Biochemist: The target is a Legionella HIT family protein resembling Ap4A hydrolases: MSFIVDPRIVSTCIELGDWSLSRVFLKNNADYPWLILVPRVDNIQDLDQLPQELQHTLMDEISRLSTLVRDYFTPDKINVATLGNIVSQLHVHVVARFTNDRLWPHGIWQDVQPSPSREENTRQTLVEELRIRINSFIVPENQV

The starting nanobody, numbered sequentially rather than by an antibody scheme, is: EVQLVESGGGLVQAGGSLRLSCVASGITISGRRLAWYRQPPGNERDWVATIVGVWIQYADSVKGRFTVSRDNAKNTLYLQMNSLEPEDTATYYCWDAKEKIWGQGTLVTVSS

Computed backbone of the complex, before any changes:
């Protein structure tokens, strides 16, 4: 039986790949580089409901994604949040913020507009580059 | 090394249009944080627009009149300026956030 991501995430996001715990998504939106982690654990809504070792794994993955977002997008800040008031399945937002972005310095969790269709080719190129980074491992030297 | 070269500036009458280009070398522009700034004569540089991948933001003073776009095959960023006003007179620069590199600028003069 495979893990099921809520259809409202699937319909609004592009899947980038799987890490050890989380599936990684890019949210289709007009304003911010906006990534989402969905821990692949059934019937979990909030962070405290994860087994403790998986809470630590999730934090490691949040940190890893934040580093990727900083390196790739050069944001002024990274916002990390879990809300779940609409989609109750546990998911974590990792969002690149810029001091000139539309809602700075405020939160951004409502009123999301999709990216314009004229940007489809650029979005496809971006998705390809992100998939490479999400699914790449630093190849270790010959250890052990 | 990163290099940015602007072109397309010139003299235009108020109400007119102009398209600026910024050709990049040493980077690919597809997901990169790039920006347009402008420096009116005798004044400081003002932010005009920022592009990061598909995400674009504009200063309020140019919103609706200016459009940023790109051509990934030519590695070129564009600024389409419509409904130009004398207040838009400035040297326009492109800027790369990661390396903090400016282009040399291109002068736009809007006559009334």

Where does it sit?

Structural biologist: Across target loops and helices. The binder's Trp55 lies against the target's Ala30 to Pro33, Phe73 and Leu126, and the binder's Arg33 pairs with the target's Asp76. Every structure and outcome here is a model's prediction, not a laboratory measurement.

Biochemist: Take the start as our reference. The first round is G31L, in CDR1, where glycine grazes the target's Tyr72, Phe73, Leu126 and Glu129. What happens to affinity?

Structural biologist: Predicted affinity holds steady, so the reference stays. Leucine packs against Tyr72, Leu126 and Glu129, but the binder's Lys98 loses a hydrogen bond, perhaps offsetting that.

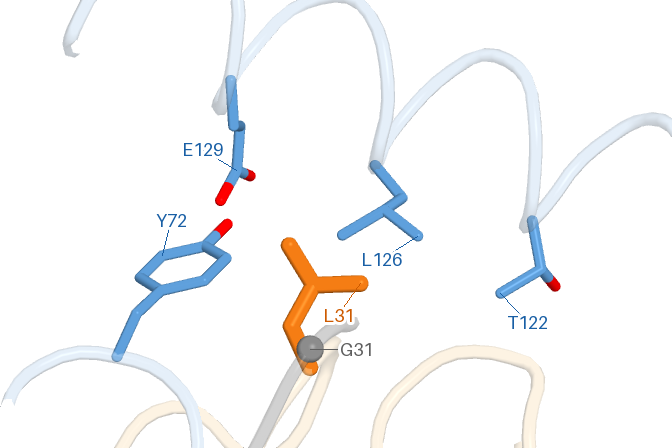
G31L near Tyr72, Leu126 and Glu129, with the old side chain gray, the new orange and target residues blue. Each close-up shows one of several predicted models, with close polar atoms joined by dashes; the text goes by what most predictions agree on, which may be fewer bonds.

Biochemist: Next, W55F with I56L, in CDR2. Trp55 also hydrogen-bonds to the target's backbone, while Ile56 brushes Glu119. Would you expect a destabilised complex?

Structural biologist: No, computed stability stays about level. Phe55 retains much of the packing, which may suffice despite lost hydrogen bonds; Leu56 makes only glancing contact.

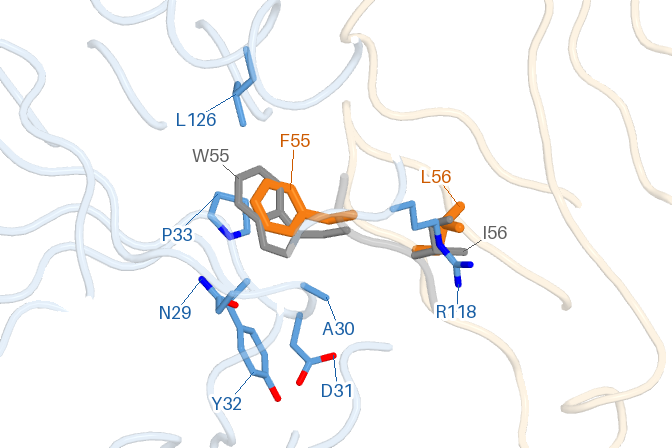
W55F and I56L near the target's Ala30, Tyr32, Pro33 and Arg118.

Biochemist: Could G31V, at that lightly touching glycine, weaken the interaction?

Structural biologist: Unlikely; it is predicted to stay similar. Valine rests on the target's Tyr72 and Leu126, but extra hydrophobic contact here seems to add little.

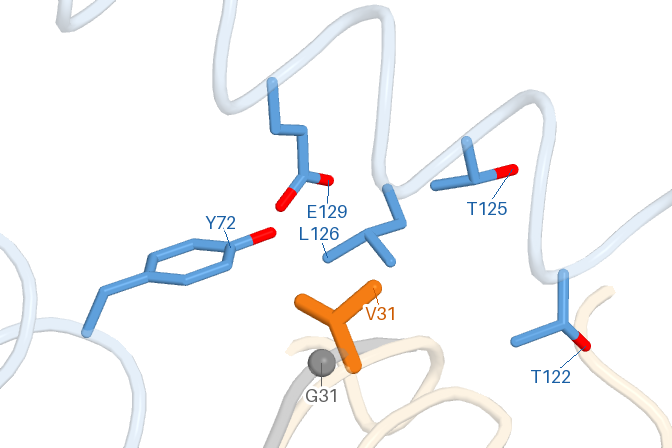
G31V beside the target's Tyr72 and Leu126.

Biochemist: Val54, in CDR2, leans on the target's Glu119, Thr122 and Arg123. True or false: V54H would outperform the reference.

Structural biologist: True, by prediction, and it becomes the reference. The binder repositions, with His54 against Thr125, Leu126 and Glu129, hydrogen-bonded to Glu129 and, through its backbone, to Tyr72. A ring that both packs and bonds probably suits this partly polar surface, though bonds elsewhere also change.

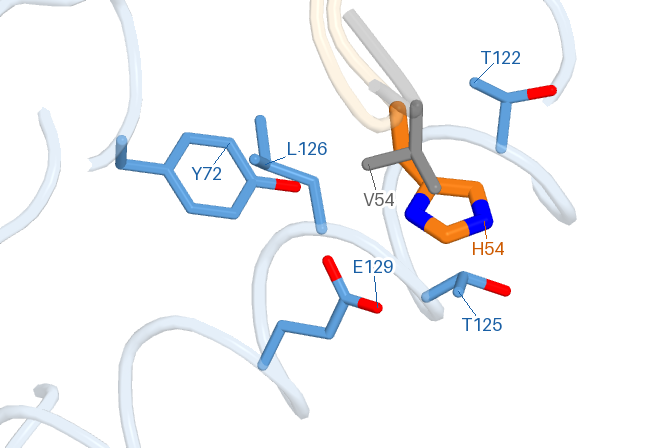
V54H near the target's Tyr72, Thr125, Leu126 and Glu129, with the old binder overlaid on the new pose.

Biochemist: Besides its salt bridge, Arg33 in CDR1 bonds to the target's Thr74 backbone and touches Phe98. Is binding lower or higher after R33Y?

Structural biologist: Much lower in the prediction, with no reliable placement of the binder. Tyrosine cannot supply a positive charge for Asp76, which may matter.

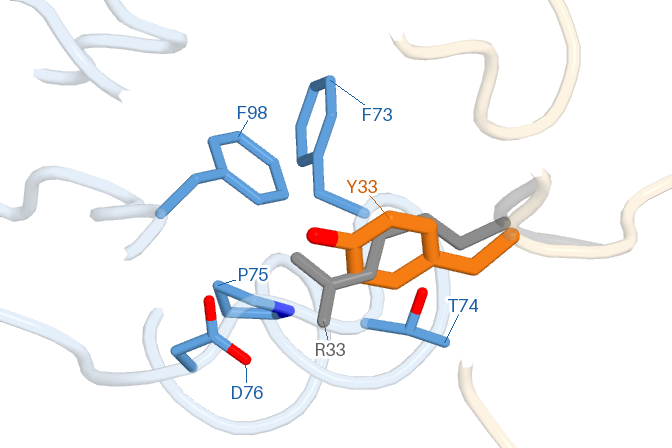
R33Y overlaid on the earlier pose, near the target's Thr74, Asp76 and Phe98.

Biochemist: In CDR2, Gly53 skims the target's Tyr72, and Tyr58 skims Arg118. What do G53A and Y58F together do to affinity?

Structural biologist: They lower predicted affinity. Ala53 meets Tyr72, Phe58 has no stable partner, and the binder's His54 loses its bond to Tyr72. That loss may be the cost, but neither mutation is isolated.

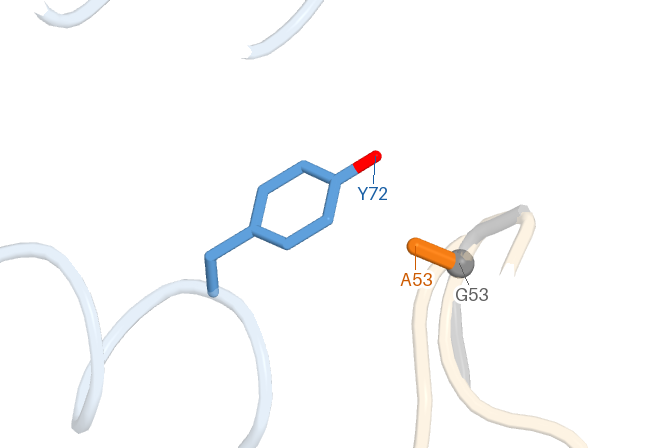
G53A beside the target's Tyr72.

Biochemist: Now H54R with Q57Y. His54 holds the target's Tyr72 and Glu129; Gln57 bonds to the Asp31 backbone. Would you expect destabilisation?

Structural biologist: Yes, severe destabilisation is predicted. The pose moves, and Arg54 reaches the Lys27 backbone but sits near Arg123, where like charges may repel. Tyr57 keeps the Asp31 bond and adds packing on Phe98 and Asp101.

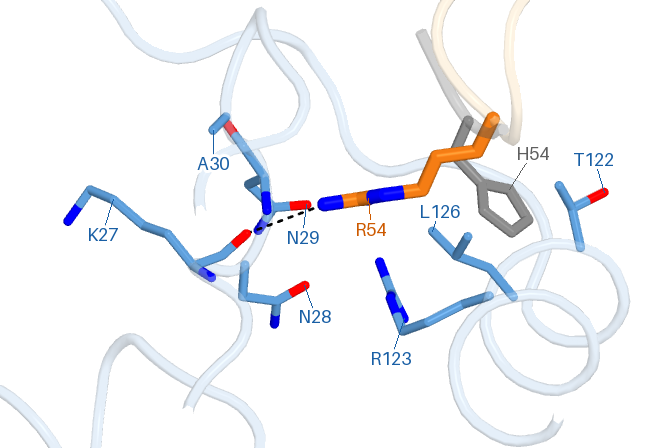
H54R near the target's Lys27, Arg123 and Leu126, with the old binder overlaid on the new pose.

Biochemist: Val52, in CDR2, rests on the target's Phe73. Could V52L weaken the interaction?

Structural biologist: Yes, it is expected to weaken it greatly, and no trustworthy pose emerges. Leucine is also hydrophobic, so its length or shape is the likelier problem.

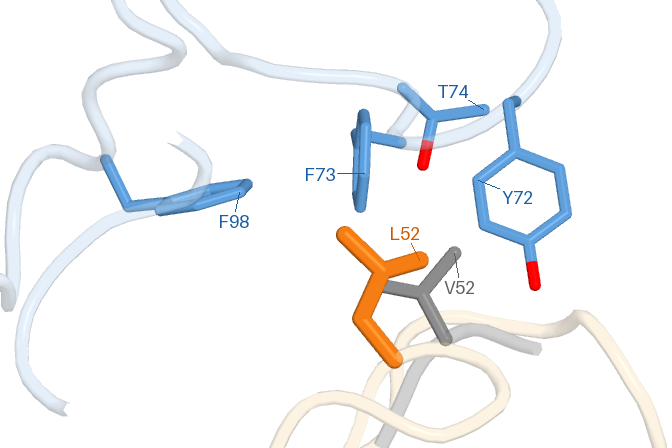
V52L near the target's Phe73 and Phe98.

Biochemist: R33K and G53F alter the partner of the target's Asp76 and the glycine by Tyr72. True or false: this variant would outperform the reference.

Structural biologist: False; it is predicted to fall far short, with its placement uncertain. Lysine keeps the charge but lacks arginine's broad bonding group, and phenylalanine may crowd the loop. Either could be responsible.

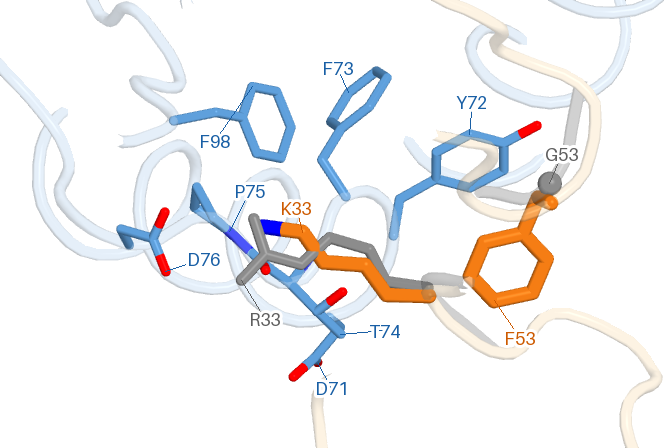
R33K and G53F overlaid on the earlier pose, near the target's Tyr72, Thr74 and Asp76.

Biochemist: Val52 and Trp55 both touch the target's Phe73, and Trp55 covers Ala30 to Pro33. Is binding lower or higher after V52E with W55Y?

Structural biologist: Far lower, as modelled, again without a dependable pose. Burying glutamate against an aromatic ring is plausibly costly, though tyrosine's share is unknown.

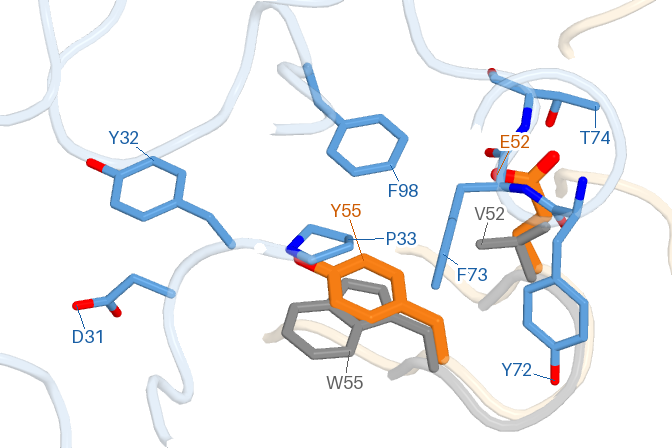
V52E and W55Y overlaid on the earlier pose, near the target's Tyr32, Pro33 and Phe73.

Biochemist: Ile56 now has no consistent partner, and Gln57 bonds to the target's Asp31 backbone. What do I56T and Q57M do to affinity?

Structural biologist: They raise predicted affinity, and both enter the reference. Thr56 just reaches Ala30, while Met57 exchanges the hydrogen bond for packing on Phe98 and Asp101. Flexible, nonpolar methionine may suit that ring, but the credit belongs to the pair.

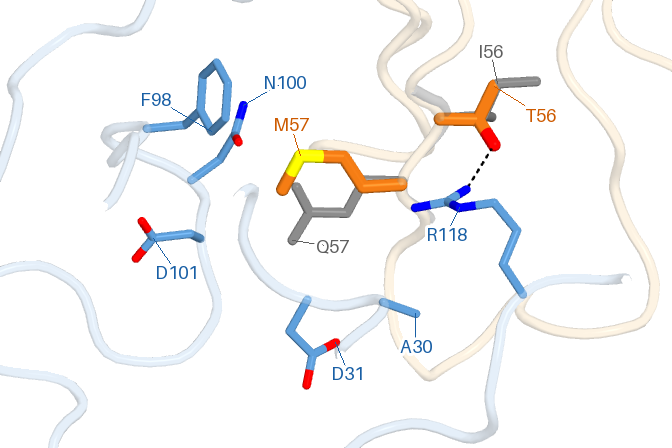
I56T and Q57M near the target's Ala30, Phe98 and Asp101.

Biochemist: Would you expect G53L, at the glycine skimming the target's Tyr72, to destabilise the complex?

Structural biologist: Yes, heavily, the model suggests. Leu53 lands on Thr122 and Leu126 as the binder shifts, and its neighbour His54 loses Tyr72, Thr125 and Leu126. The new packing apparently displaces more valuable contacts.

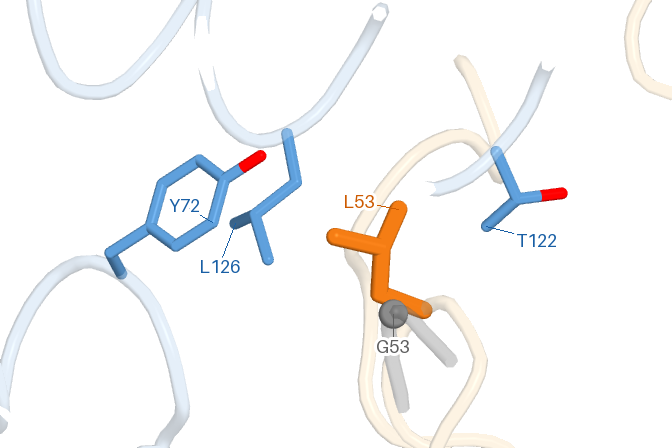
G53L near the target's Tyr72, Thr122 and Leu126, with the old binder overlaid on the new pose.

Biochemist: His54 grips the target's Tyr72 and Glu129, and Trp55 spans Ala30 to Pro33, Phe73 and Leu126. Could H54V with W55F weaken the interaction?

Structural biologist: Yes, weakening is predicted. The pose shifts, Val54 moves to Thr122 and Arg123 without histidine's bonds, and Phe55 misses Phe73. The binder's Lys63 also loses a salt bridge to Asp31. The earlier tie involving W55F points tentatively to position 54.

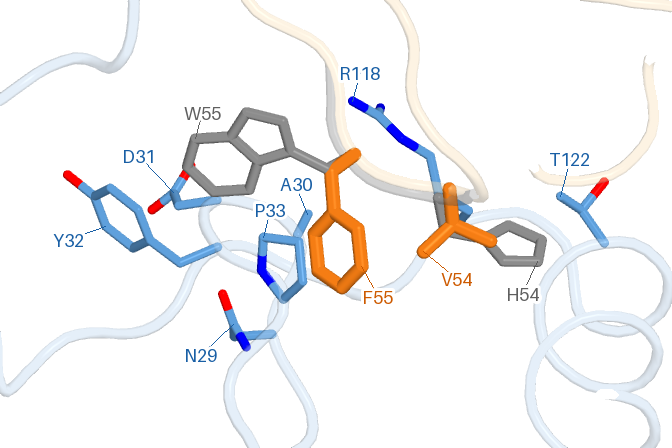
H54V and W55F near the target's Tyr32, Pro33 and Thr122, with the old binder overlaid on the new pose.

Biochemist: Thr50, in CDR2, only brushes the target's Asn100 now. True or false: T50A would outperform the reference.

Structural biologist: False; it is computed to underperform. Alanine makes no lasting contact, the pose changes, and the binder's His54 loses Tyr72, Thr125 and Leu126. So faint an original contact hardly explains this; threonine may support the loop.

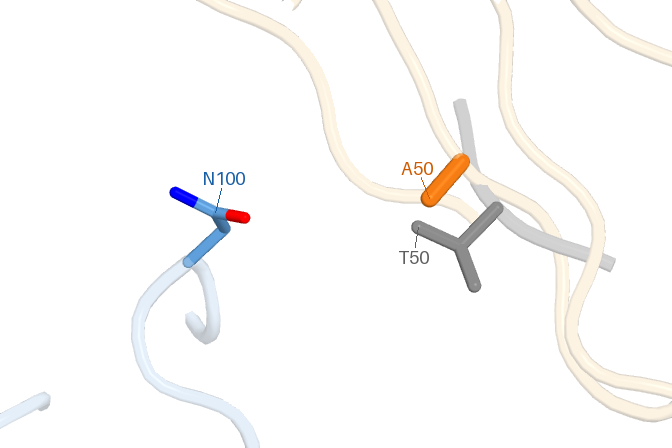
T50A near the target's Asn100.

Biochemist: Is binding lower or higher after G53N, again at the glycine beside the target's Tyr72?

Structural biologist: Higher, in the prediction, making this the reference. Asn53 packs on Tyr72 and hydrogen-bonds to its backbone. Its compact amide probably offers a polar match that alanine, leucine and phenylalanine cannot.

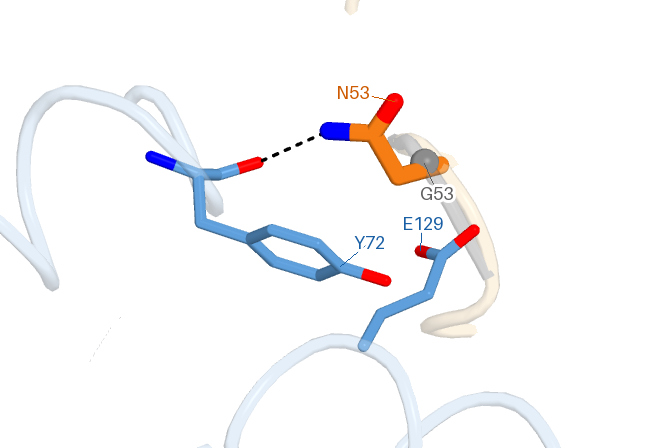
G53N near the target's Tyr72 and Glu129.

Biochemist: With Asn53 present, His54 still bonds to the target's Tyr72 and Glu129, and Trp55 still covers Ala30 to Pro33. What do H54V and W55F do to affinity here?

Structural biologist: They lower predicted affinity. Val54 touches Thr122, Thr125 and Leu126 but forms neither bond, while Phe55 packs on Pro33, Phe73 and Phe98, leaving Ala30 to Tyr32. Both losses may contribute.

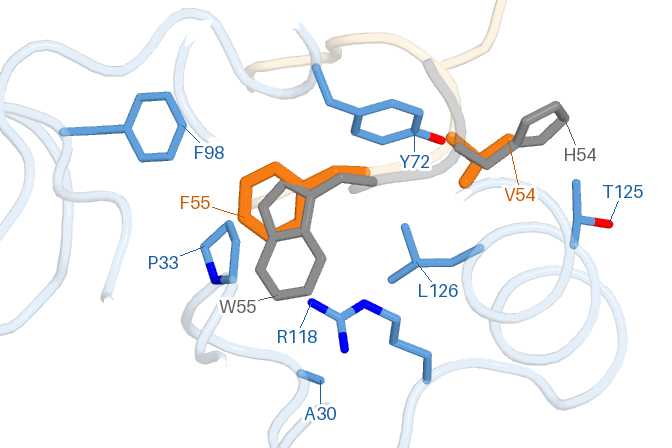
H54V and W55F near the target's Pro33, Phe98, Thr125 and Leu126.

Biochemist: Which design comes out best overall?

Structural biologist: The one carrying G53N, V54H, I56T and Q57M, predicted to bind far better than the start, with a confidently modelled interface: EVQLVESGGGLVQAGGSLRLSCVASGITISGRRLAWYRQPPGNERDWVATIVNHWTMYADSVKGRFTVSRDNAKNTLYLQMNSLEPEDTATYYCWDAKEKIWGQGTLVTVSS

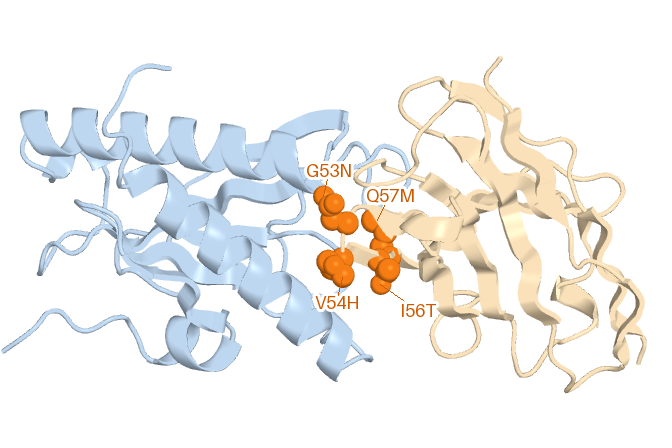
The final complex, target pale blue and binder pale orange, with side chains differing from the start as orange spheres.

Biochemist: So what does this target want?

Structural biologist: The predictions favor binder Arg33 against the target's Asp76 and Thr74, small hydrophobic Val52 on Phe73, and a broad aromatic, Trp55, across Ala30 to Pro33. They favor hydrogen bonding from Asn53 to Tyr72 and from His54 to Tyr72 and Glu129, plus Met57 on Phe98, accompanied by Thr56. In the binder's framework, Tyr37 and Trp47 meet the target's Asn100, while Asp60 and Lys63 pair with Arg102 and Asp31.

They argue against replacing the binder's Arg33, trimming Thr50, lengthening position 52 or putting hydrophobic bulk at 53. Charge at 52 and arginine at 54 look risky, though each appears only alongside another mutation.